# Fitting a Minibinder to a DUF1329 Protein

The site on this DUF1329 domain-containing protein from Myxococcota posed a mixed chemical problem. Nonpolar side chains lay among lysines, arginines and glutamates, many of them on loops. A binder had to cover the greasy surface while accommodating the charges beside it.

Target sequence: MEKSVHASPANAAHPFAGVRFEDVIHMPKGELDRVMEVGATPARDALAGWEFKGYNPPVFARVLGFQKFIKGFFVDGGGKLAGYNLFVERPRGGPKAPWVPKKGGGAETRHGFYDVETPRGRYADYPNAVLLNYGSGRNAALNPEARIRDFLVQVDPANPDLYLGKAFLDLGVGRVFSNFFVLERLHPAPTR

Starting minibinder, 93 residues: DDDFEKFVKELKKFKKKSSKKERISFFGGMAFLRAVAKGDIDLENDFDDESVKSIKKAIKKLKEKFGIDFSEEEKKEMIKEAKKEFNKIKKNN

The two are predicted to dock like this:
């Protein structure tokens, strides 16, 4: 019989320790903002080579009209961490139904590419986050996806499978908050 | 809600300040992404009359939800842009 009391609650008292995907998708905005402020920096190795199921809390569905998607991360030929999005089957099917990528999720179905960057300049709001920069040249400049800027944090420092994103649209002279989204590890990305 | 009102206000400012090409590409692309994400456009099908209806529905939602309207010529150009995006994704099959 193993002893499971060796870890002290006081030493593991991160505000969001033990928080699960199901908890985050129901958090009110104030609590989501707190997660962004105190979340851990996502590790490059925890992201690279994986796909994550994505969920937009319902309050923001009015912008894009969907709840579910997949994000994937890879290291490009120059050694830079980058990523993409996939559309899913039944994107309004709720969080208990599986995330099934359209057309098997092969590389040809990827869209909304981004570079993973250290937040800086006008996007230094969350120095603990990484920035998913869709405007770094992987999308056509006039493509609306090129205006997306996501801050991404790891919710619980002990859980490298769960992340919170805070999305903005960069409109040139200003930016506007768009939505939060939640990621949870799904499976290894297909080999390219 | 306050965040939604700010979002709408900024989109309206962007519409006013953007060039015609930028406006058509941005809002046409938004309509396309919405239609695909909702499942109203199936990437396995051809871009047909049902696809056009889905884009028109998405454009109508921009007017209904955000008060952002377009001329009939602009709507036609937005549908053309949505078809370009559809064909780009389909060619990558």

All structures and binding effects below came from computation rather than measurement. Each variant was made from the parent, the best design up to that point, and replaced it only if predicted to bind better.

## 1. D1→E + F14→A

In the calculation, D1→E + F14→A appeared to compromise binding severely. D1 had formed a salt bridge with target R62, and F14 had rested against target R147 and L171. Losing the ring was a plausible cause, but the mutations came together and the variant could not be placed reliably.

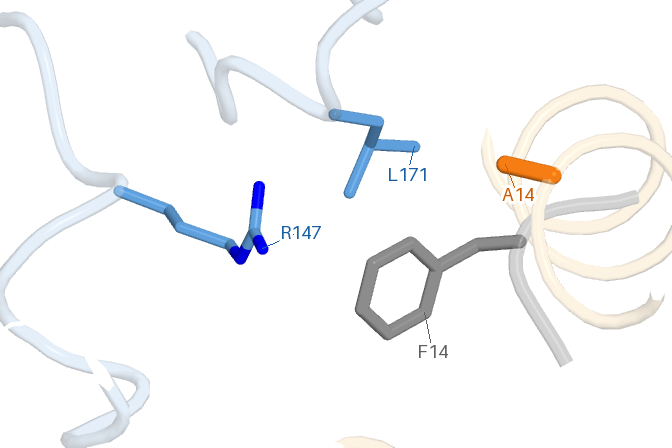
F14→A laid onto the parent's pose, with the old side chain gray, the new one orange, and target R147 and L171 blue. In every panel, a dashed line is a polar contact in that particular model; the discussion ignores those that don't recur across predictions.

## 2. F4→Y + M30→Q

F4→Y + M30→Q seemed binding-neutral in the model. Y4 kept the contact with target R62 and added V63, while Q30 settled against target P144, which methionine had only grazed. The extra contact brought no clear advantage.

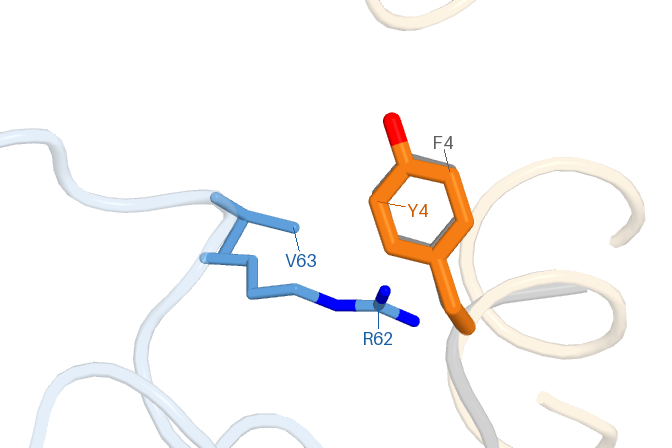
F4→Y beside target R62 and V63.

## 3. D69→E

For the binder carrying D69→E, predicted association was on par with the parent. Neither acid at this loop position touched the target steadily. A salt bridge appeared between binder E44 and target K103, without evident benefit.

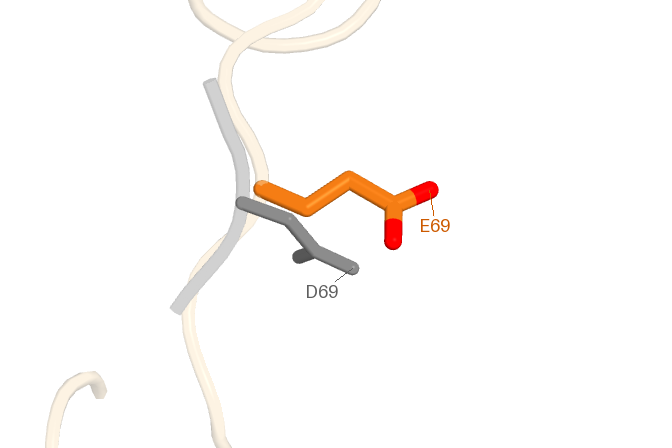
D69→E, with no target residue close enough to draw.

## 4. D3→P + K6→R + E22→F

The model output for D3→P + K6→R + E22→F was greatly impaired binding, with no dependable pose. K6 had only skimmed target V176, but D3 and E22 had formed salt bridges with target K29 and R147, respectively. Removing those acids, or putting proline in helix 1, may have been responsible.

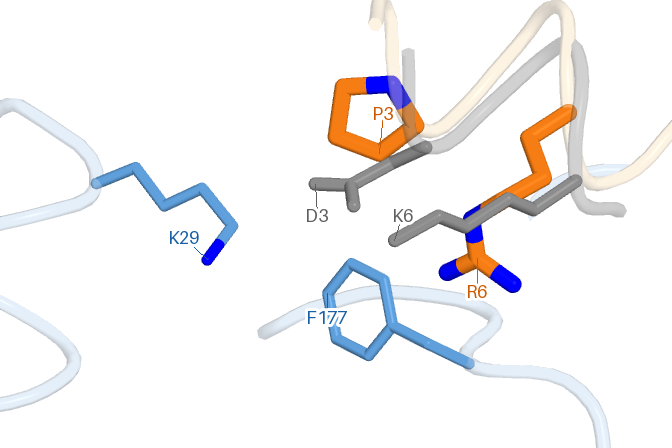
D3→P + K6→R with target K29 and F177.

## 5. F26→Y + G29→A + A37→V

When F26→Y + G29→A + A37→V was introduced, the computed verdict was severe impairment. Along helix 2, F26 had met target P144 and R147, G29 had grazed target P144, and A37 had touched target F66. Every replacement was larger, suggesting crowding, though no reliable structure emerged to confirm it.

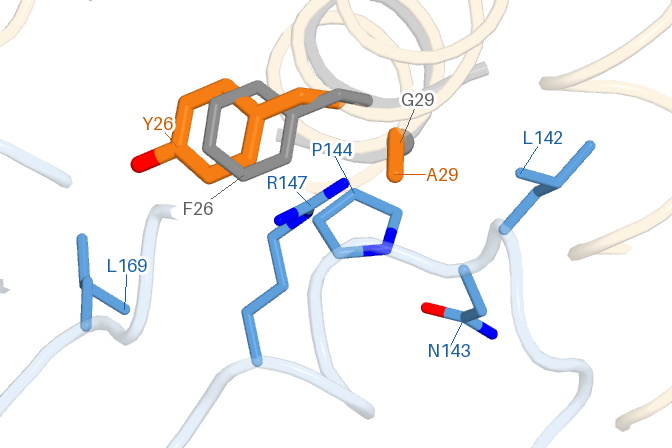
F26→Y + G29→A near target L142, P144 and R147.

## 6. K38→S

With K38→S applied, predicted binding went up. The helix 2 lysine had lain against target G65, close to the positive charge of target R92. The small, neutral serine only brushed target K102, so relief of repulsion was the likely explanation. This variant became the parent.

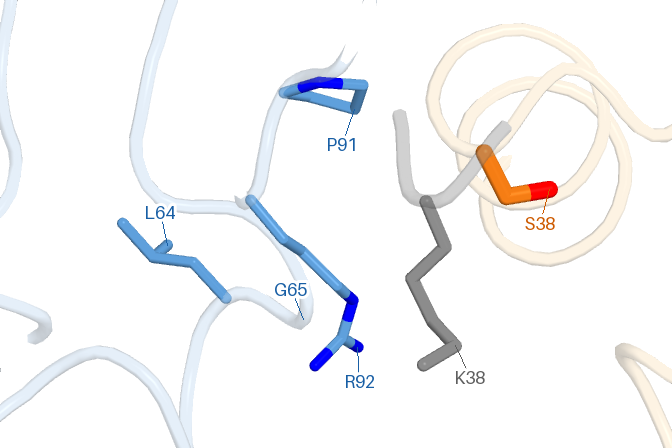
K38→S near target G65, P91 and R92.

## 7. F7→L + E10→A + F14→Y

In the calculation, F7→L + E10→A + F14→Y appeared to boost binding. F7 had reached target V63, L169, V176 and S178, whereas L7 kept only V176, which position 10 also continued to touch. Y14 retained target R147 and L171 and added a hydrogen bond to R147, while binder F26 gained target L171.

The new bond may have helped, but no mutation was isolated. All three helix 1 changes were carried forward.

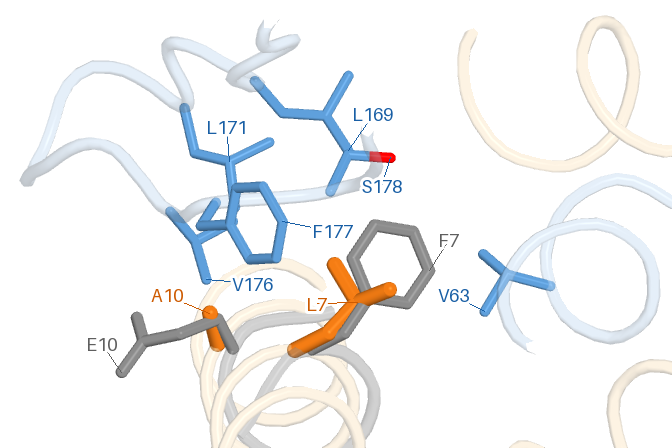
F7→L + E10→A near target V63, L169, V176 and S178.

## 8. D1→G + D3→F + M30→F

D1→G + D3→F + M30→F seemed to hurt modelled binding. Position 1 had no steady contact either way, and F30 loosened the contact with target P144. F3 kept target F177 and gained V59 and F60, but surrendered the salt bridge to target K29. The new nonpolar contacts apparently did not cover the losses.

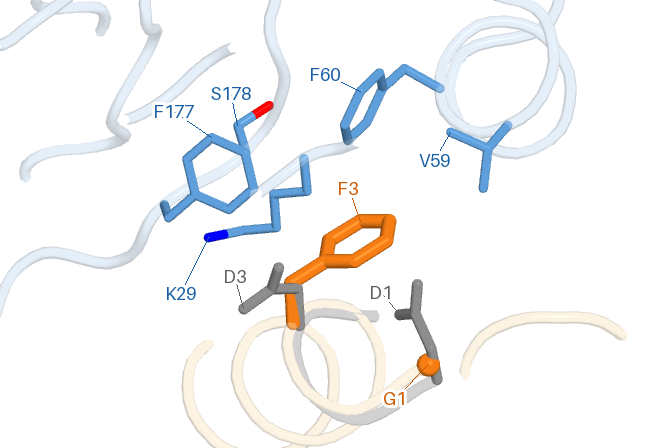
D1→G + D3→F with target K29, V59, F60 and F177.

## 9. F26→L

For the binder carrying F26→L, predicted association was strongly disfavored relative to the parent. The ring had spanned target P144, R147 and L171. Leucine reached only P144, and binder M30 lost its own contact there. Hydrophobicity alone seemed insufficient without the ring's breadth.

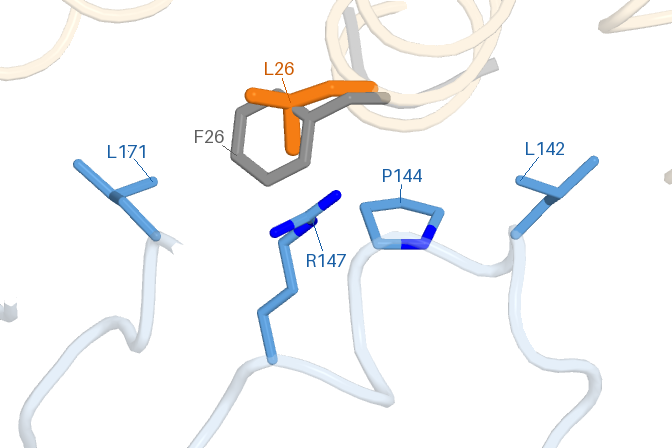
F26→L among target L142, P144, R147 and L171.

## 10. L7→F + A37→D + S38→K

The model output for L7→F + A37→D + S38→K was much weaker binding. F7 regained target L169 and S178, D37 kept target F87 but lost target F66, and K38 again approached target R92. Renewed repulsion and the cost of stripping water from an acid beside aromatic rings could both have contributed.

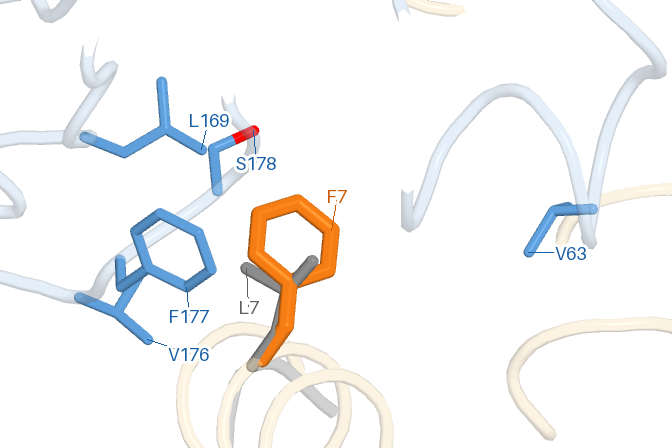
L7→F near target L169, V176 and S178.

## 11. A37→G

When A37→G was introduced, the computed verdict was essentially no change. Without the methyl group, contact with target F66 and F87 became faint, and binder F4 lost target V63. New contacts, from binder K13 and K17 to target V173 and from binder L33 to target F87, may have compensated.

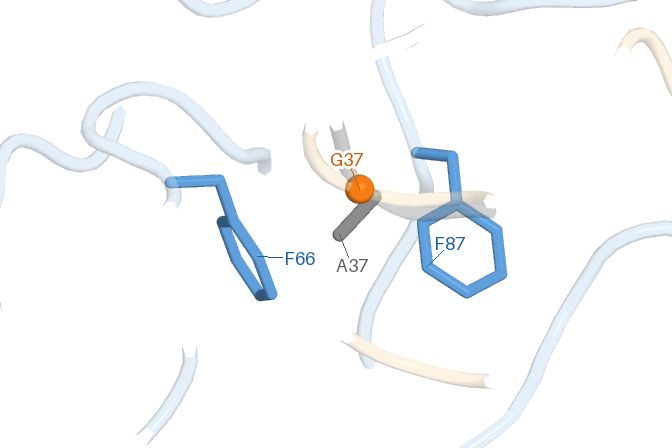
A37→G beside target F66 and F87.

## 12. Y14→Q

With Y14→Q applied, predicted binding went down. Glutamine still touched target L171 but lost both the packing and the hydrogen bond with target R147. Binder F26 also lost target L171. A polar group apparently could not substitute for the aromatic ring that had carried one.

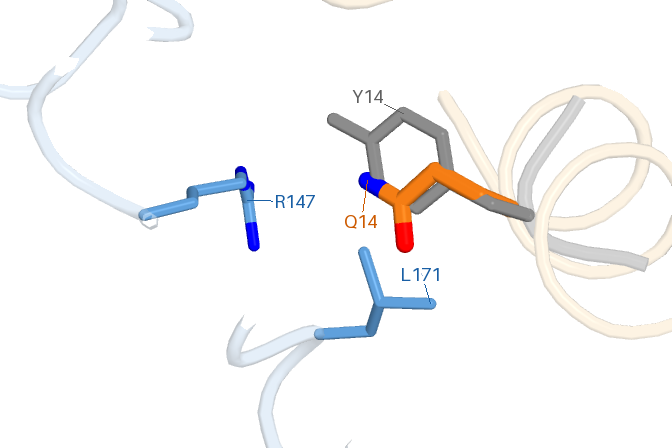
Y14→Q beside target R147 and L171.

## 13. K6→L

In the calculation, K6→L appeared to compromise binding severely. Both side chains merely skimmed target V176, while binder R34 and K65 gained contacts with target L64 and V63, respectively. The contacts did not explain this loss.

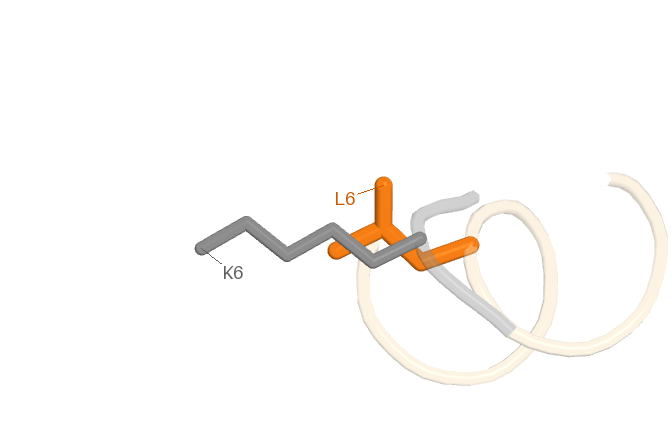
K6→L, with no target residue close enough to draw.

## 14. A10→S + N92→Q

A10→S + N92→Q seemed binding-neutral in the model. Serine sat against target V176 as alanine had, suggesting that either small residue fitted. In helix 4, binder position 92 remained at the fringe of target E108.

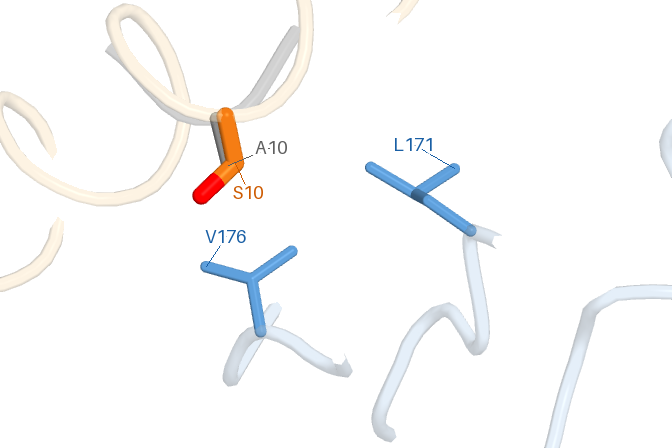
A10→S near target L171 and V176.

## 15. K56→E + K61→A

For the binder carrying K56→E + K61→A, predicted association was favored over the parent. Neither helix 3 position held a steady target contact before or after, yet binder L33 gained target F87, and binder L43 and I89 gained target T109.

The effect was presumably indirect, perhaps from reducing positive charge on a binder facing many basic residues. Both mutations were carried forward.

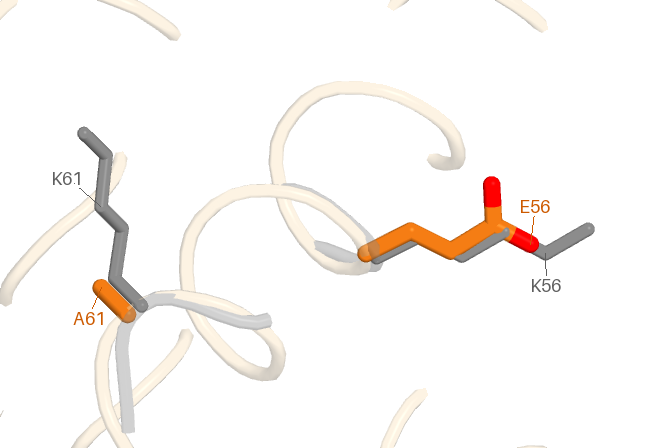
K56→E + K61→A, with no target residue close enough to draw.

## 16. F4→K + R34→M + A37→L

The model output for F4→K + R34→M + A37→L was greatly impaired binding. K4 largely withdrew from target V63, and M34 traded a hydrogen bond to that residue's backbone for contact with target L64. L37 added target A61 to its aromatic neighbors. The weakened hold on V63 or the added bulk could have been costly.

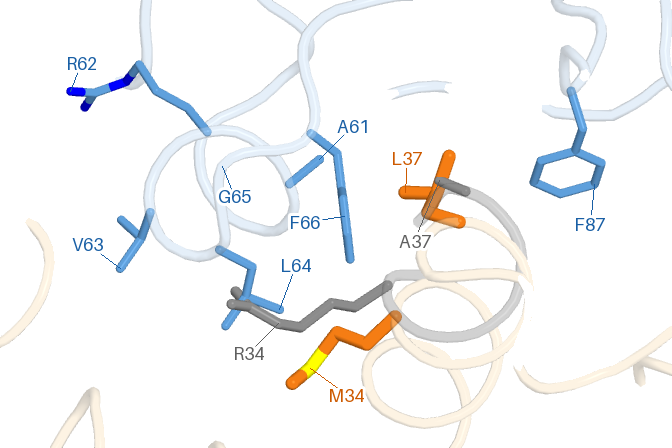
R34→M + A37→L near target A61, V63, L64, F66 and F87.

## 17. L7→Y + F26→E + S38→W

When L7→Y + F26→E + S38→W was introduced, the computed verdict was severe impairment. Y7 reached beyond target V176 to V63, L169 and S178, and W38 hydrogen-bonded to the backbone of target G65. E26 formed a salt bridge with target R147 but lost P144 and L171. As with F26→L, the missing ring was a likely contributor.

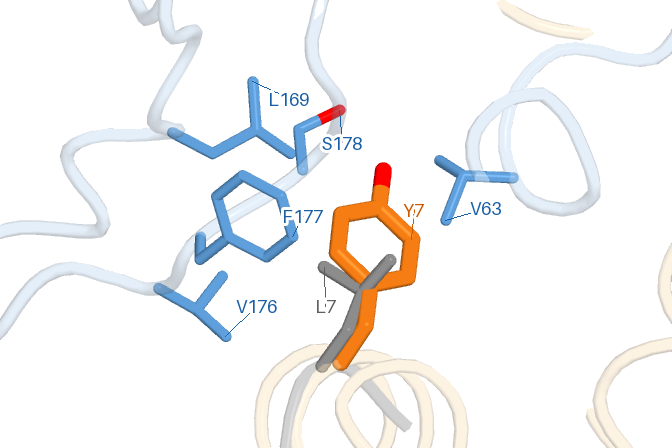
L7→Y near target V63, L169, V176 and S178.

## 18. F4→M + Y14→Q + E44→D

With F4→M + Y14→Q + E44→D applied, predicted binding went down. M4 preserved contact with target V63, and D44 added a salt bridge to target K103. Q14 again lost target R147, and its earlier result alone made it the probable cause.

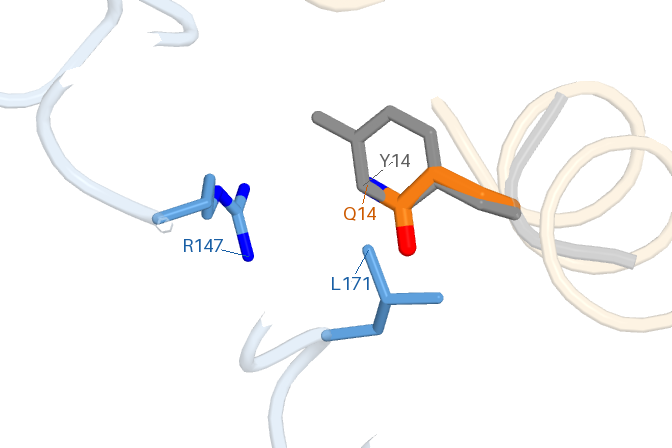
Y14→Q with target R147 and L171.

## What the target wanted

The best design was variant 15, carrying F7→L + E10→A + F14→Y + K38→S + K56→E + K61→A. It was predicted to bind far better than the starting design, with a confidently modelled interface.

Final sequence: DDDFEKLVKALKKYKKKSSKKERISFFGGMAFLRAVASGDIDLENDFDDESVKSIEKAIKALKEKFGIDFSEEEKKEMIKEAKKEFNKIKKNN

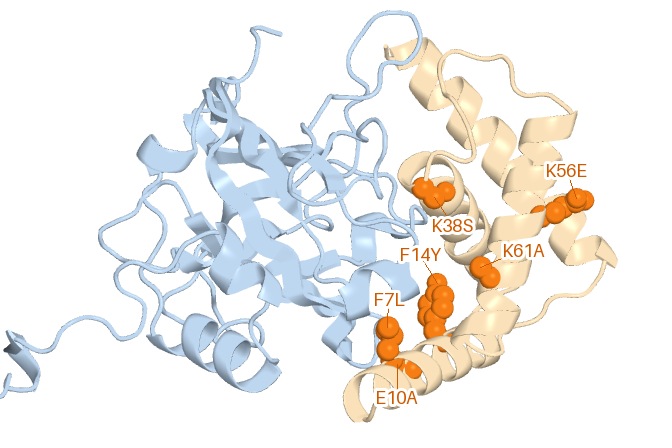
The final complex, with the target pale blue, the binder pale orange, and side chains that differ from the start as orange spheres.

The predictions favored two aromatic binder residues against target R147 and L171: Y14, hydrogen-bonding to the arginine, and F26, also covering target P144. Beside target V176, they accepted leucine at binder position 7 and a small residue at 10. Near target F66 and F87, they suited nonpolar L33 and V36 with alanine or glycine at 37, and they preferred neutral serine at 38. The favored design also kept the salt bridge from D3 to target K29 and the hydrogen bond from R34 to the backbone of target V63, and had fewer lysines on helix 3.

The predictions argued against removing either aromatic ring, placing lysine beside target R92, or replacing binder K6 with leucine. Larger or charged residues at 37 also looked unfavorable, although these were tried only alongside other mutations.